# Side-chain replacements in an antibody Fv against HigB

The target was the mRNA interferase HigB from Janthinobacterium.

Target sequence: MRIVANKALIDFARKHPLAGEPMQAWRKIIESRPFANFAVLKSIFNATDRVGDYYVFNIGGNKYRIIAAIHFNRQLLFIREVLTHRSTTHGNLDAS

Starting Fv, with each chain numbered sequentially: VH: QITLKESGPTLVKPTQTLTLTCTFSGFGRNVALVELSWIRQPPGKALEWLASIFSPRAMDYNPSLKSRLTVTKDTSKNQVVLTMTNMDPVDTATYYCARLKLDYLDYWGQGTLVTVSS VL: DIQMTQSPSSLSTSVGDRVTITCRASQDVDLILAWYQQKPGKAPKLLIYDASTLQSGVASRFSGSGSGTDFTFTISSLQPEDVATYFCQQTLELPYTFGQGTKLEIK

A model of the two together, with the target as the first chain:
């Protein structure tokens, strides 16, 4: 699956040095193979949730979140935001 | 019954700062996940994408205008605010807010004409 | 920046005619291409996304095709209410860019 990043992942890793390794691991898995649908994606990334039209990955032992839009039919992943799990004051993830 | 509505001044003078507000409703409890774009259209000309905002921390700007643009989001008020500095007569356009759903603009406000003149 | 070039820039044809508008991207945009209709004095309305997927509530006479750099928008049988300007847009890469538009009129 191709990651269409606007550099959000790189900029986040510069601000949060401990995030670099988990993000590279996540990136490598995403880019290494196609994912036919959300069920296949979740079988590899069990903690991933769908929230509205977006997918929320929890990485680095649930320390970091990646919010993405995914076109499964095109195998494209658009990074919308990368944040720490403590950034709940940012307000963009709680749809429950 | 999703709605978007632009509000702000219709006339500004050159060098002034434009502030436009987009008020959105009808998204239910997913309102925090609403991504909005600002688009302008000079009279009789092409549409130009200005900026998009996903969250108070996640926004993108047209590089050609980045030094003049600020976009903010207040999810508690269901509002996005565009600020554009140093207005010039060439900035005369209809300004739209639109919902960006994944990668297409599925709902548009009615637009507001902003005229920049002395 | 990815430039989107539409042709023709204007078109005058008759009710019931087949209308074809093309959009060319300066770089590969995959299928991340949308078509909008803008009637005089109104906001744009989404007709087609992902190059060929019809938006809900849009008439079936509208269709889209293409991938990569070359895209086509078709009205199978022109109706009086289809008088508008039509725009393509790519959203694969920033900045998001629109075509210059195609003004459609009835003879």
């Amino acid at each position: 699956m191709r990651i269409v990043a606007n550099k959000a992942l790189i900029d986040f890793a510069r601000k949060h040095p401990l995030a670099g390794e988990p993000m590279q691991a996540w990136r490598k898995i995403i880019e290494s193979r196609p994912f036919a649908n959300f069920a296949v994606l979740k079988s590899i990334f069990n903690a991933t949730d769908r929230v509205g039209d977006y997918y929320v990955f929890n990485i680095g032992g649930n320390k970091y979140r990646i919010i993405a839009a995914i076109h499964f039919n095109r195998q494209l992943l658009f990074i919308r935001e990368v944040l720490t799990h403590r950034s709940t004051t940012h307000g963009n993830l709680d749809a429950s | 019954q999703i709605t978007l509505k632009e509000s702000g001044p219709t006339l500004v003078k050159p060098t002034q700062t434009l502030t436009l507000t987009c008020t959105f409703s009808g998204f239910g409890r997913n309102v925090a996940l609403v991504e909005l774009s600002w688009i302008r259209q000079p009279p009789g000309k092409a549409l130009e994408w200005l900026a998009s905002i996903f969250s108070p921390r996640a926004m993108d700007y047209n590089p050609s205008l980045k030094s003049r643009l600020t976009v903010t989001k207040d999810t508690s008020k269901n509002q996005v605010v565009l600020t554009m500095t140093n207005m010039d007569p060439v900035d005369t356009a209809t300004y739209y807010c639109a919902r960006l759903k994944l990668d297409y603009l599925d709902y548009w406000g009615q637009g507001t004409l902003v005229t920049v003149s002395s | 920046d990815i430039q989107m070039t539409q042709s023709p820039s204007s078109l005058s044809t008759s009710v019931g005619d087949r209308v074809t508008i093309t959009c060319r991207a300066s770089q590969d945009v995959d299928l991340i291409l949308a078509w909008y209709q803008q009637k005089p004095g109104k906001a744009p309305k989404l007709l087609i996304y992902d190059a060929s997927t019809l938006q809900s509530g849009v008439a079936s006479r509208f269709s889209g095709s293409g991938s990569g750099t070359d895209f086509t928008f078709t009205i199978s049988s022109l109706q009086p209410e289809d008088v508008a300007t039509y725009f393509c847009q790519q959203t694969l890469e920033l900045p998001y860019t629109f075509g210059q538009g195609t003004k459609l009129e009835i003879k």

All structures and changes in binding described here were computed predictions rather than measurements.

## 1. VH D60N/L102G

VH D60, in CDR-H2, had no stable contact with HigB. VH L102, in CDR-H3, rested against target A69 and hydrogen-bonded through its backbone to target R80.

The variant was predicted to bind about as tightly as the starting design, which remained the current lead. VH N60 made no stable contact either, while G102 lost target A69 but kept the backbone bond. That bond needs no side chain, which may explain why glycine was tolerated.

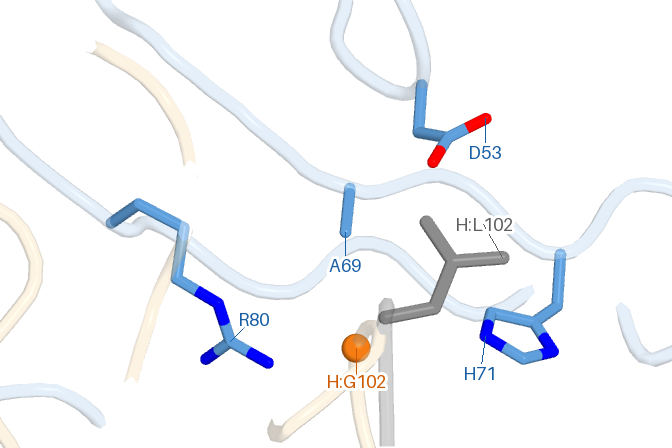
VH L102G beside target A69 and R80, with the old side chain gray, the new one orange and target residues blue. These views use one predicted model apiece and draw its polar contacts as dashes; only those that persist from model to model count as bonds in the text.

## 2. VH N30Y/L102I

VH N30, in CDR-H1, only grazed target G52, while VH L102 touched target A69 and bonded to R80.

Tighter binding was predicted, and this variant became the current lead. VH Y30 lay against target V51 and G52, and VH I102 added target F78 to the contacts leucine had made. Broader nonpolar contact probably helped, although neither replacement could be credited alone.

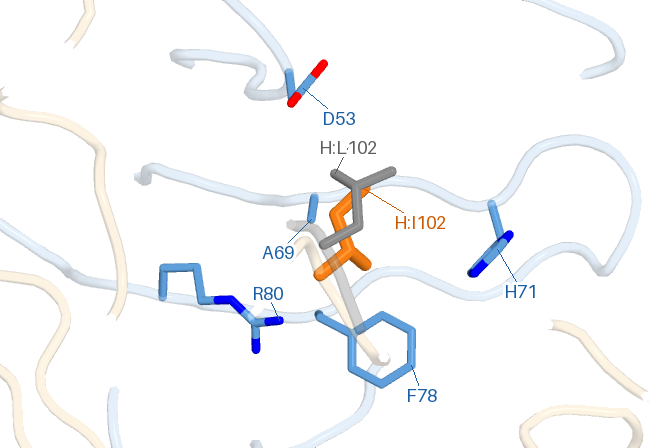
VH L102I with target A69, F78 and R80.

## 3. VH E35W

VH E35, in CDR-H1, formed a salt bridge with target R80.

With tryptophan there, the Fv was predicted to bind more weakly than the current lead, so glutamate stayed. The indole touched target Y54, I67, A69 and R80, but the salt bridge was gone and VH F54 lost target Y54, I67 and E81. Elsewhere, VL D50 gained a hydrogen bond to target H71, and VH K66 approached the like-charged target K7. The bulky ring seemingly cost a charge pair and crowded out a useful neighbor.

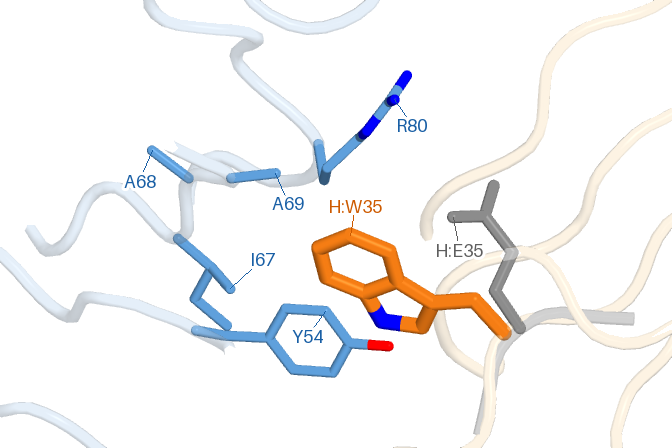
VH E35W among target Y54, I67, A69 and R80.

## 4. VH E35A

The same glutamate, the partner of target R80, was cut back to alanine.

This variant was predicted to bind far more weakly and was set aside. VH A35 merely brushed target Y54. Although VH L33 gained a backbone hydrogen bond to that tyrosine, VH F54 again lost target Y54, I67 and E81. Since a small residue also caused this loss, crowding could not be the whole explanation: the salt bridge may have held the surrounding interface in register.

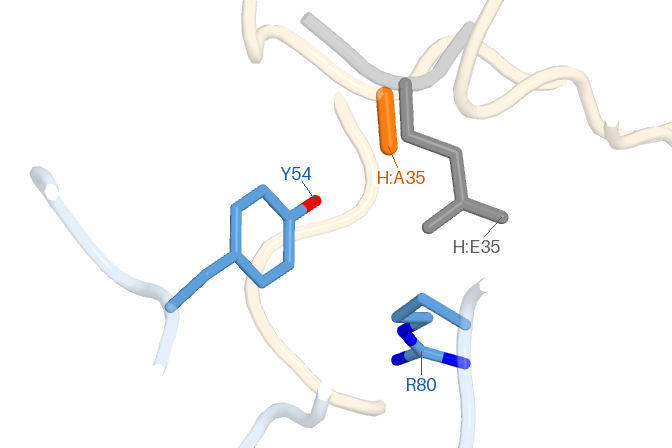
VH E35A near target Y54 and R80.

## 5. VH I102D

VH I102 contacted target A69 and F78, with its backbone bonded to target R80.

Aspartate gave weaker predicted binding, and isoleucine was retained. Those contacts gave way to a backbone hydrogen bond with target H71, while VH D103 formed a salt bridge with target R80. A carboxylate probably suited this nonpolar patch poorly, disturbing the backbone bond that leucine, isoleucine and even glycine had preserved.

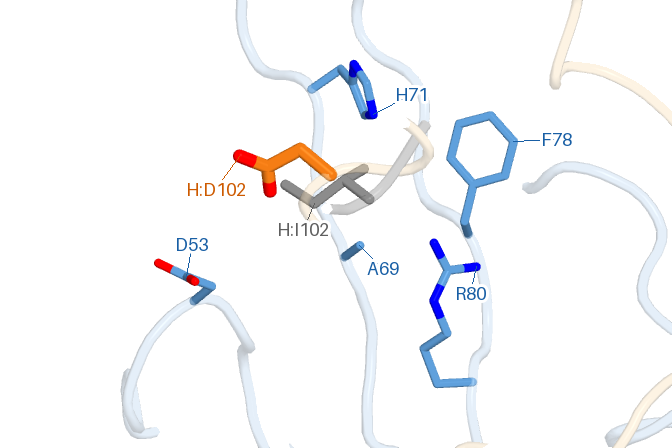
VH I102D with target A69, H71, F78 and R80.

## 6. VH F54L

The ring of VH F54, in CDR-H2, nestled among target Y54, I67, R80 and E81.

The leucine variant was predicted to bind much more weakly, leaving the current lead unchanged. No reliable bound arrangement emerged, so its contacts could not be read. Leucine is hydrophobic too, which suggested that the site needed the size or flat face of the ring.

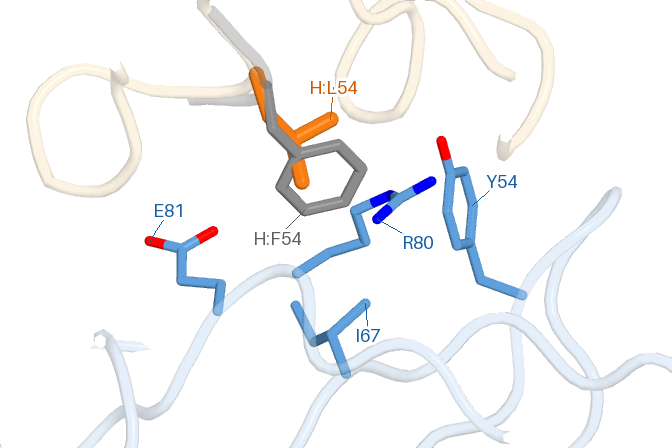
VH F54L among target Y54, I67, R80 and E81.

## 7. VH E35D/VL L31D

VH E35 paired with target R80, and VL L31, in CDR-L1, leaned on target R74. Both became aspartate.

Predicted binding was far weaker, and neither replacement was kept. The complex could not be modelled with confidence. Aspartate retains the charge of glutamate but is a methylene shorter, so it may have fallen short of target R80, though the VL replacement could also have been responsible.

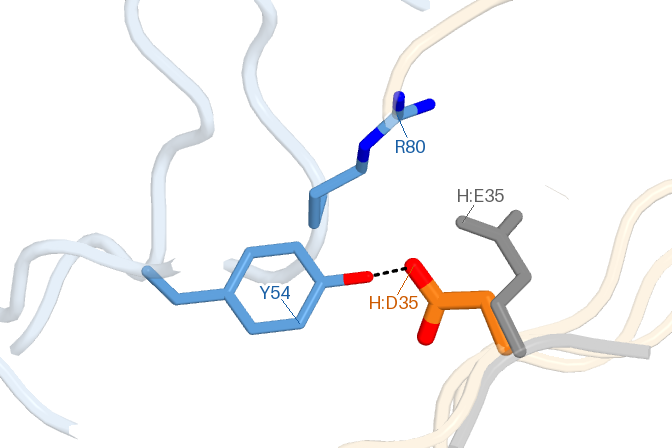
VH E35D near target Y54 and R80.

## 8. VL L92P

VL L92, in CDR-L3, made glancing contacts with target R2, V4, L76 and F78.

The proline variant was predicted to bind more weakly and was dropped. VL P92 skimmed only target V4, the Fv shifted on HigB, and VL D30 lost its salt bridge to target R74. Proline restricts the backbone and may have reshaped the loop, with effects beyond its own light contacts.

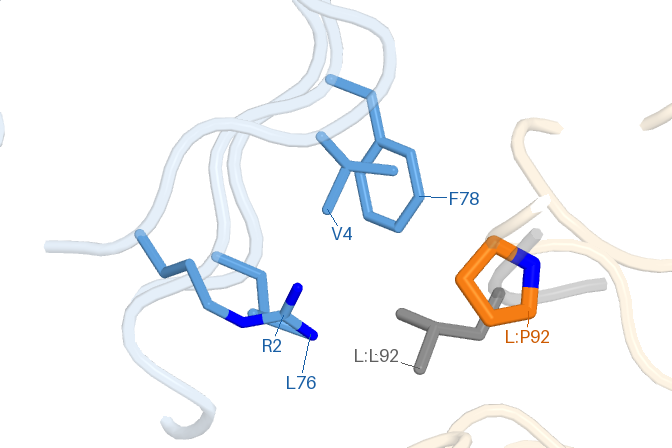
VL L92P with target R2, V4, L76 and F78.

## 9. VH R29S/VL Y96S

VH R29, in CDR-H1, lightly touched target A95 and S96, while VL Y96, in CDR-L3, just reached target R80.

Predicted binding was essentially unchanged, and the current lead stood. Neither serine held a lasting contact with HigB, though VH E35 gained a hydrogen bond to target Y54. The large side chains had probably contributed little, or the new bond offset their loss.

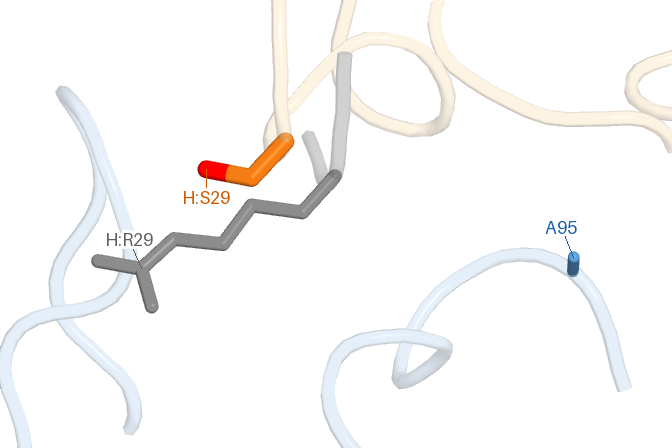
VH R29S beside target A95.

## 10. VL I32R

VL I32, in CDR-L1, sat against target L76.

With arginine in its place, the Fv was predicted to bind more tightly and became the current lead. VL R32 kept target L76, extended along H71 and F78, and hydrogen-bonded to H71. The gain likely reflected the dual character of arginine, whose long aliphatic stem can cover nonpolar surface while its tip donates hydrogen bonds.

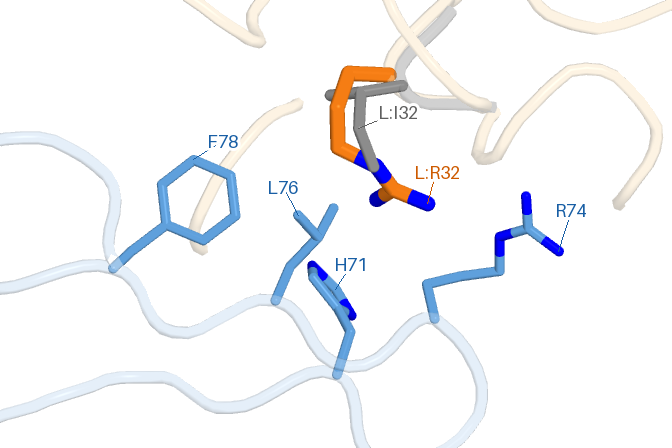
VL I32R with target H71, L76 and F78.

## 11. VH D103T

VH D103, in CDR-H3, formed a hydrogen bond with target H71.

Threonine led to much weaker predicted binding, so aspartate stayed. The placement of the Fv was too uncertain to assign contacts. Threonine can also hydrogen-bond, but its neutral, branched side chain presumably lacked the charge or geometry needed beside the histidine.

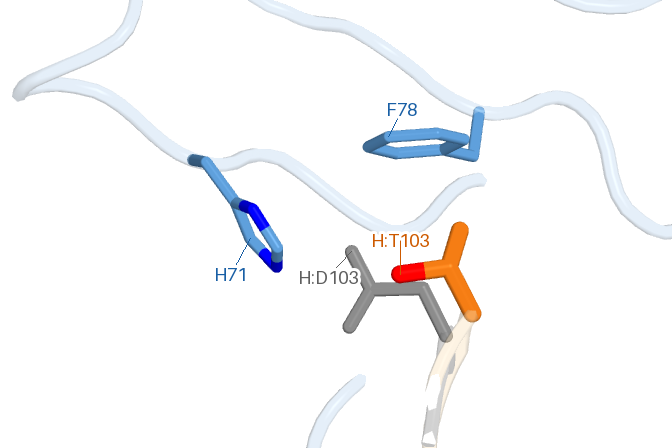
VH D103T near target H71 and F78.

## 12. VL D30N

VL D30, in CDR-L1, made a salt bridge with target R74 and touched target L76.

The asparagine variant was predicted to bind far more weakly and was discarded. It yielded no trustworthy model of the complex. Because asparagine is nearly the same size as aspartate but neutral, the result pointed to the negative charge as the important feature.

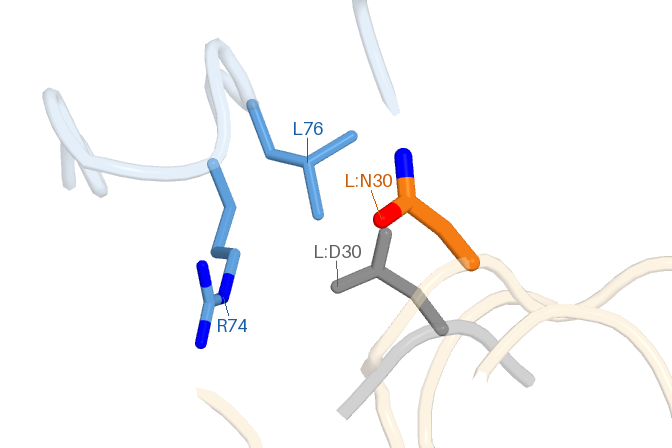
VL D30N beside target R74 and L76.

## 13. VL L31A

VL L31, which lay along target R74, was shortened to alanine.

This variant was predicted to bind more tightly and took over as the current lead. VL A31 scarcely reached target R74, and VL R32 now sat close to that like-charged residue. These contacts did not explain the gain, although a smaller side chain may have let the loop settle more comfortably.

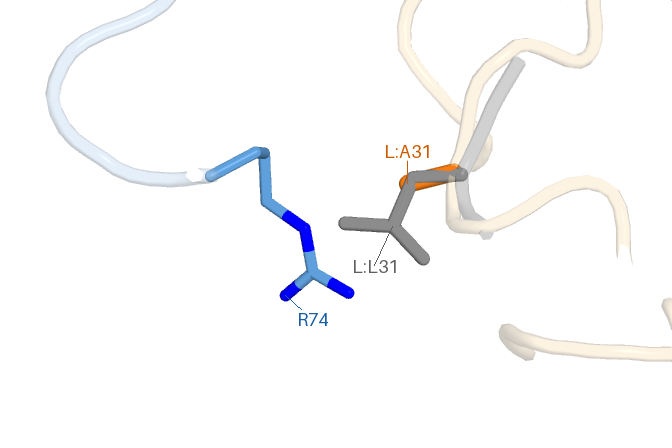
VL L31A next to target R74.

## 14. VH L33I/VL L92Q

VH L33, in CDR-H1, fitted against target V51, Y54 and L93. VL L92 grazed target R2, V4, L76 and F78.

Far weaker binding was predicted, so both leucines were retained. VH I33 touched the same residues as before, whereas VL Q92 brushed only target R2. VL D30 lost its close fit against target R74 and L76, and VL R32 its hydrogen bond to target H71. New contacts of VH E35 with target Y54 and R80, and of VH I102 with target F78, apparently did not compensate. The losses suggested that polar glutamine unsettled the VL side, but neither replacement was tested alone.

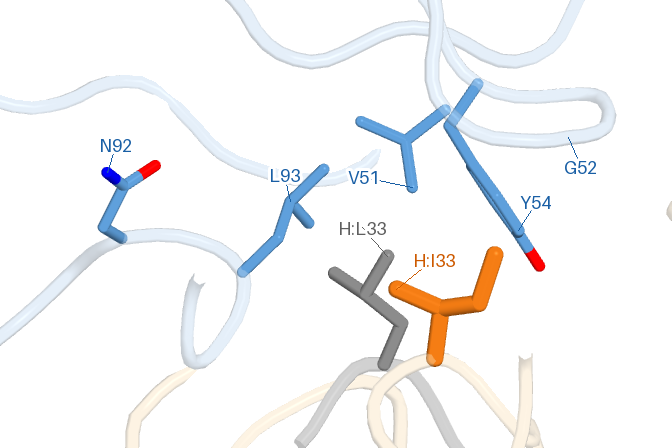
VH L33I among target V51, Y54 and L93.

## 15. VH D103T

VH D103, still hydrogen-bonded to target H71, was again replaced by threonine, now with VL A31 present.

Once more the variant was predicted to bind far more weakly, and the current lead held. No dependable bound structure was obtained. The apparent need for aspartate thus persisted with either leucine or alanine at VL 31.

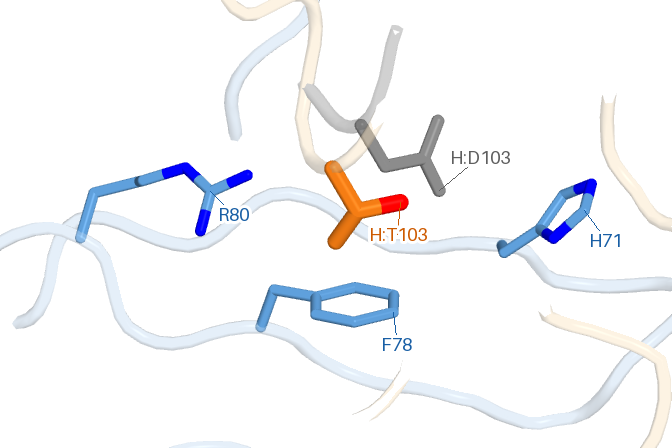
VH D103T with target H71, F78 and R80.

## 16. VH A58R/VL A31K

VH A58, in CDR-H2, rested on target E81, and VL A31 made only slight contact with target R74.

The variant was predicted to bind much more weakly, and both alanines stayed. VH R58 reached target A8, R80 and E81 and hydrogen-bonded to the R80 backbone, while VH R57 and I102 also gained contacts. However, VL K31 pressed a positive charge against target R74, VL D30 lost its close fit with target R74 and L76, and VL R32 no longer lay against target H71. Repulsion on the VL side plausibly outweighed the added contacts, though the arginine replacement could also have hurt.

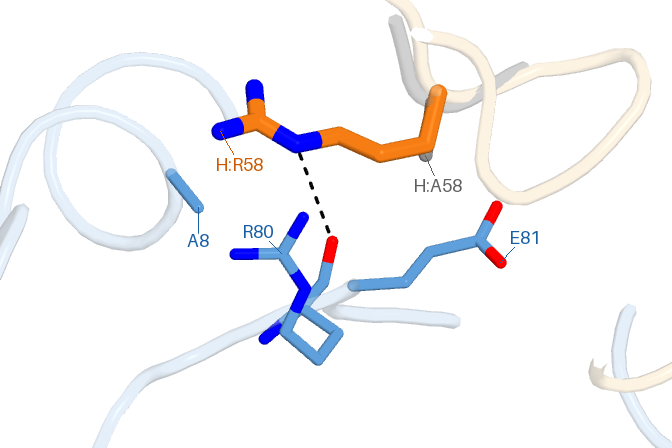
VH A58R with target A8, R80 and E81.

## What the predictions favored

The best design overall was variant 13, carrying VH N30Y/L102I and VL L31A/I32R. It was predicted to bind far more tightly than the starting Fv.

Its sequence: VH: QITLKESGPTLVKPTQTLTLTCTFSGFGRYVALVELSWIRQPPGKALEWLASIFSPRAMDYNPSLKSRLTVTKDTSKNQVVLTMTNMDPVDTATYYCARLKIDYLDYWGQGTLVTVSS VL: DIQMTQSPSSLSTSVGDRVTITCRASQDVDARLAWYQQKPGKAPKLLIYDASTLQSGVASRFSGSGSGTDFTFTISSLQPEDVATYFCQQTLELPYTFGQGTKLEIK

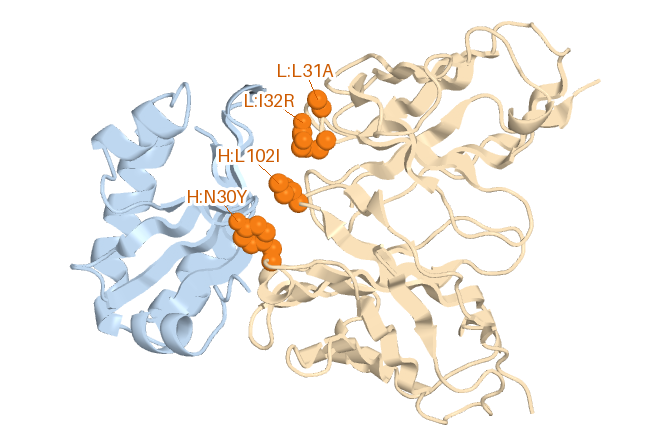
The whole final complex, with HigB pale blue, the Fv pale orange and the side chains that differ from the start as orange spheres.

The predictions favored acidic side chains at VH E35, VH D103 and VL D30, facing target R80, H71 and R74 respectively, and an aromatic ring at VH F54 among target Y54, I67, R80 and E81. Around these, they preferred a long hydrogen-bond donor, arginine, at VL 32 and a small residue at VL 31. Tyrosine at VH 30 and isoleucine at VH 102 were favored as a pair, with the backbone bond to target R80 intact. In the final model, VH S55 and R57 also engaged target E81, and VL E93 paired with target R2, but these were never varied.

The predictions disfavored neutralizing the key acids, swapping the VH F54 ring for leucine, and placing aspartate at VH 102 or proline at VL 92. Paired replacements cautioned, less directly, against a shorter acid at VH 35, a charge at VL 31 and glutamine at VL 92. Added contacts brought no predicted benefit when the central charge pairs or the fit around them were disrupted.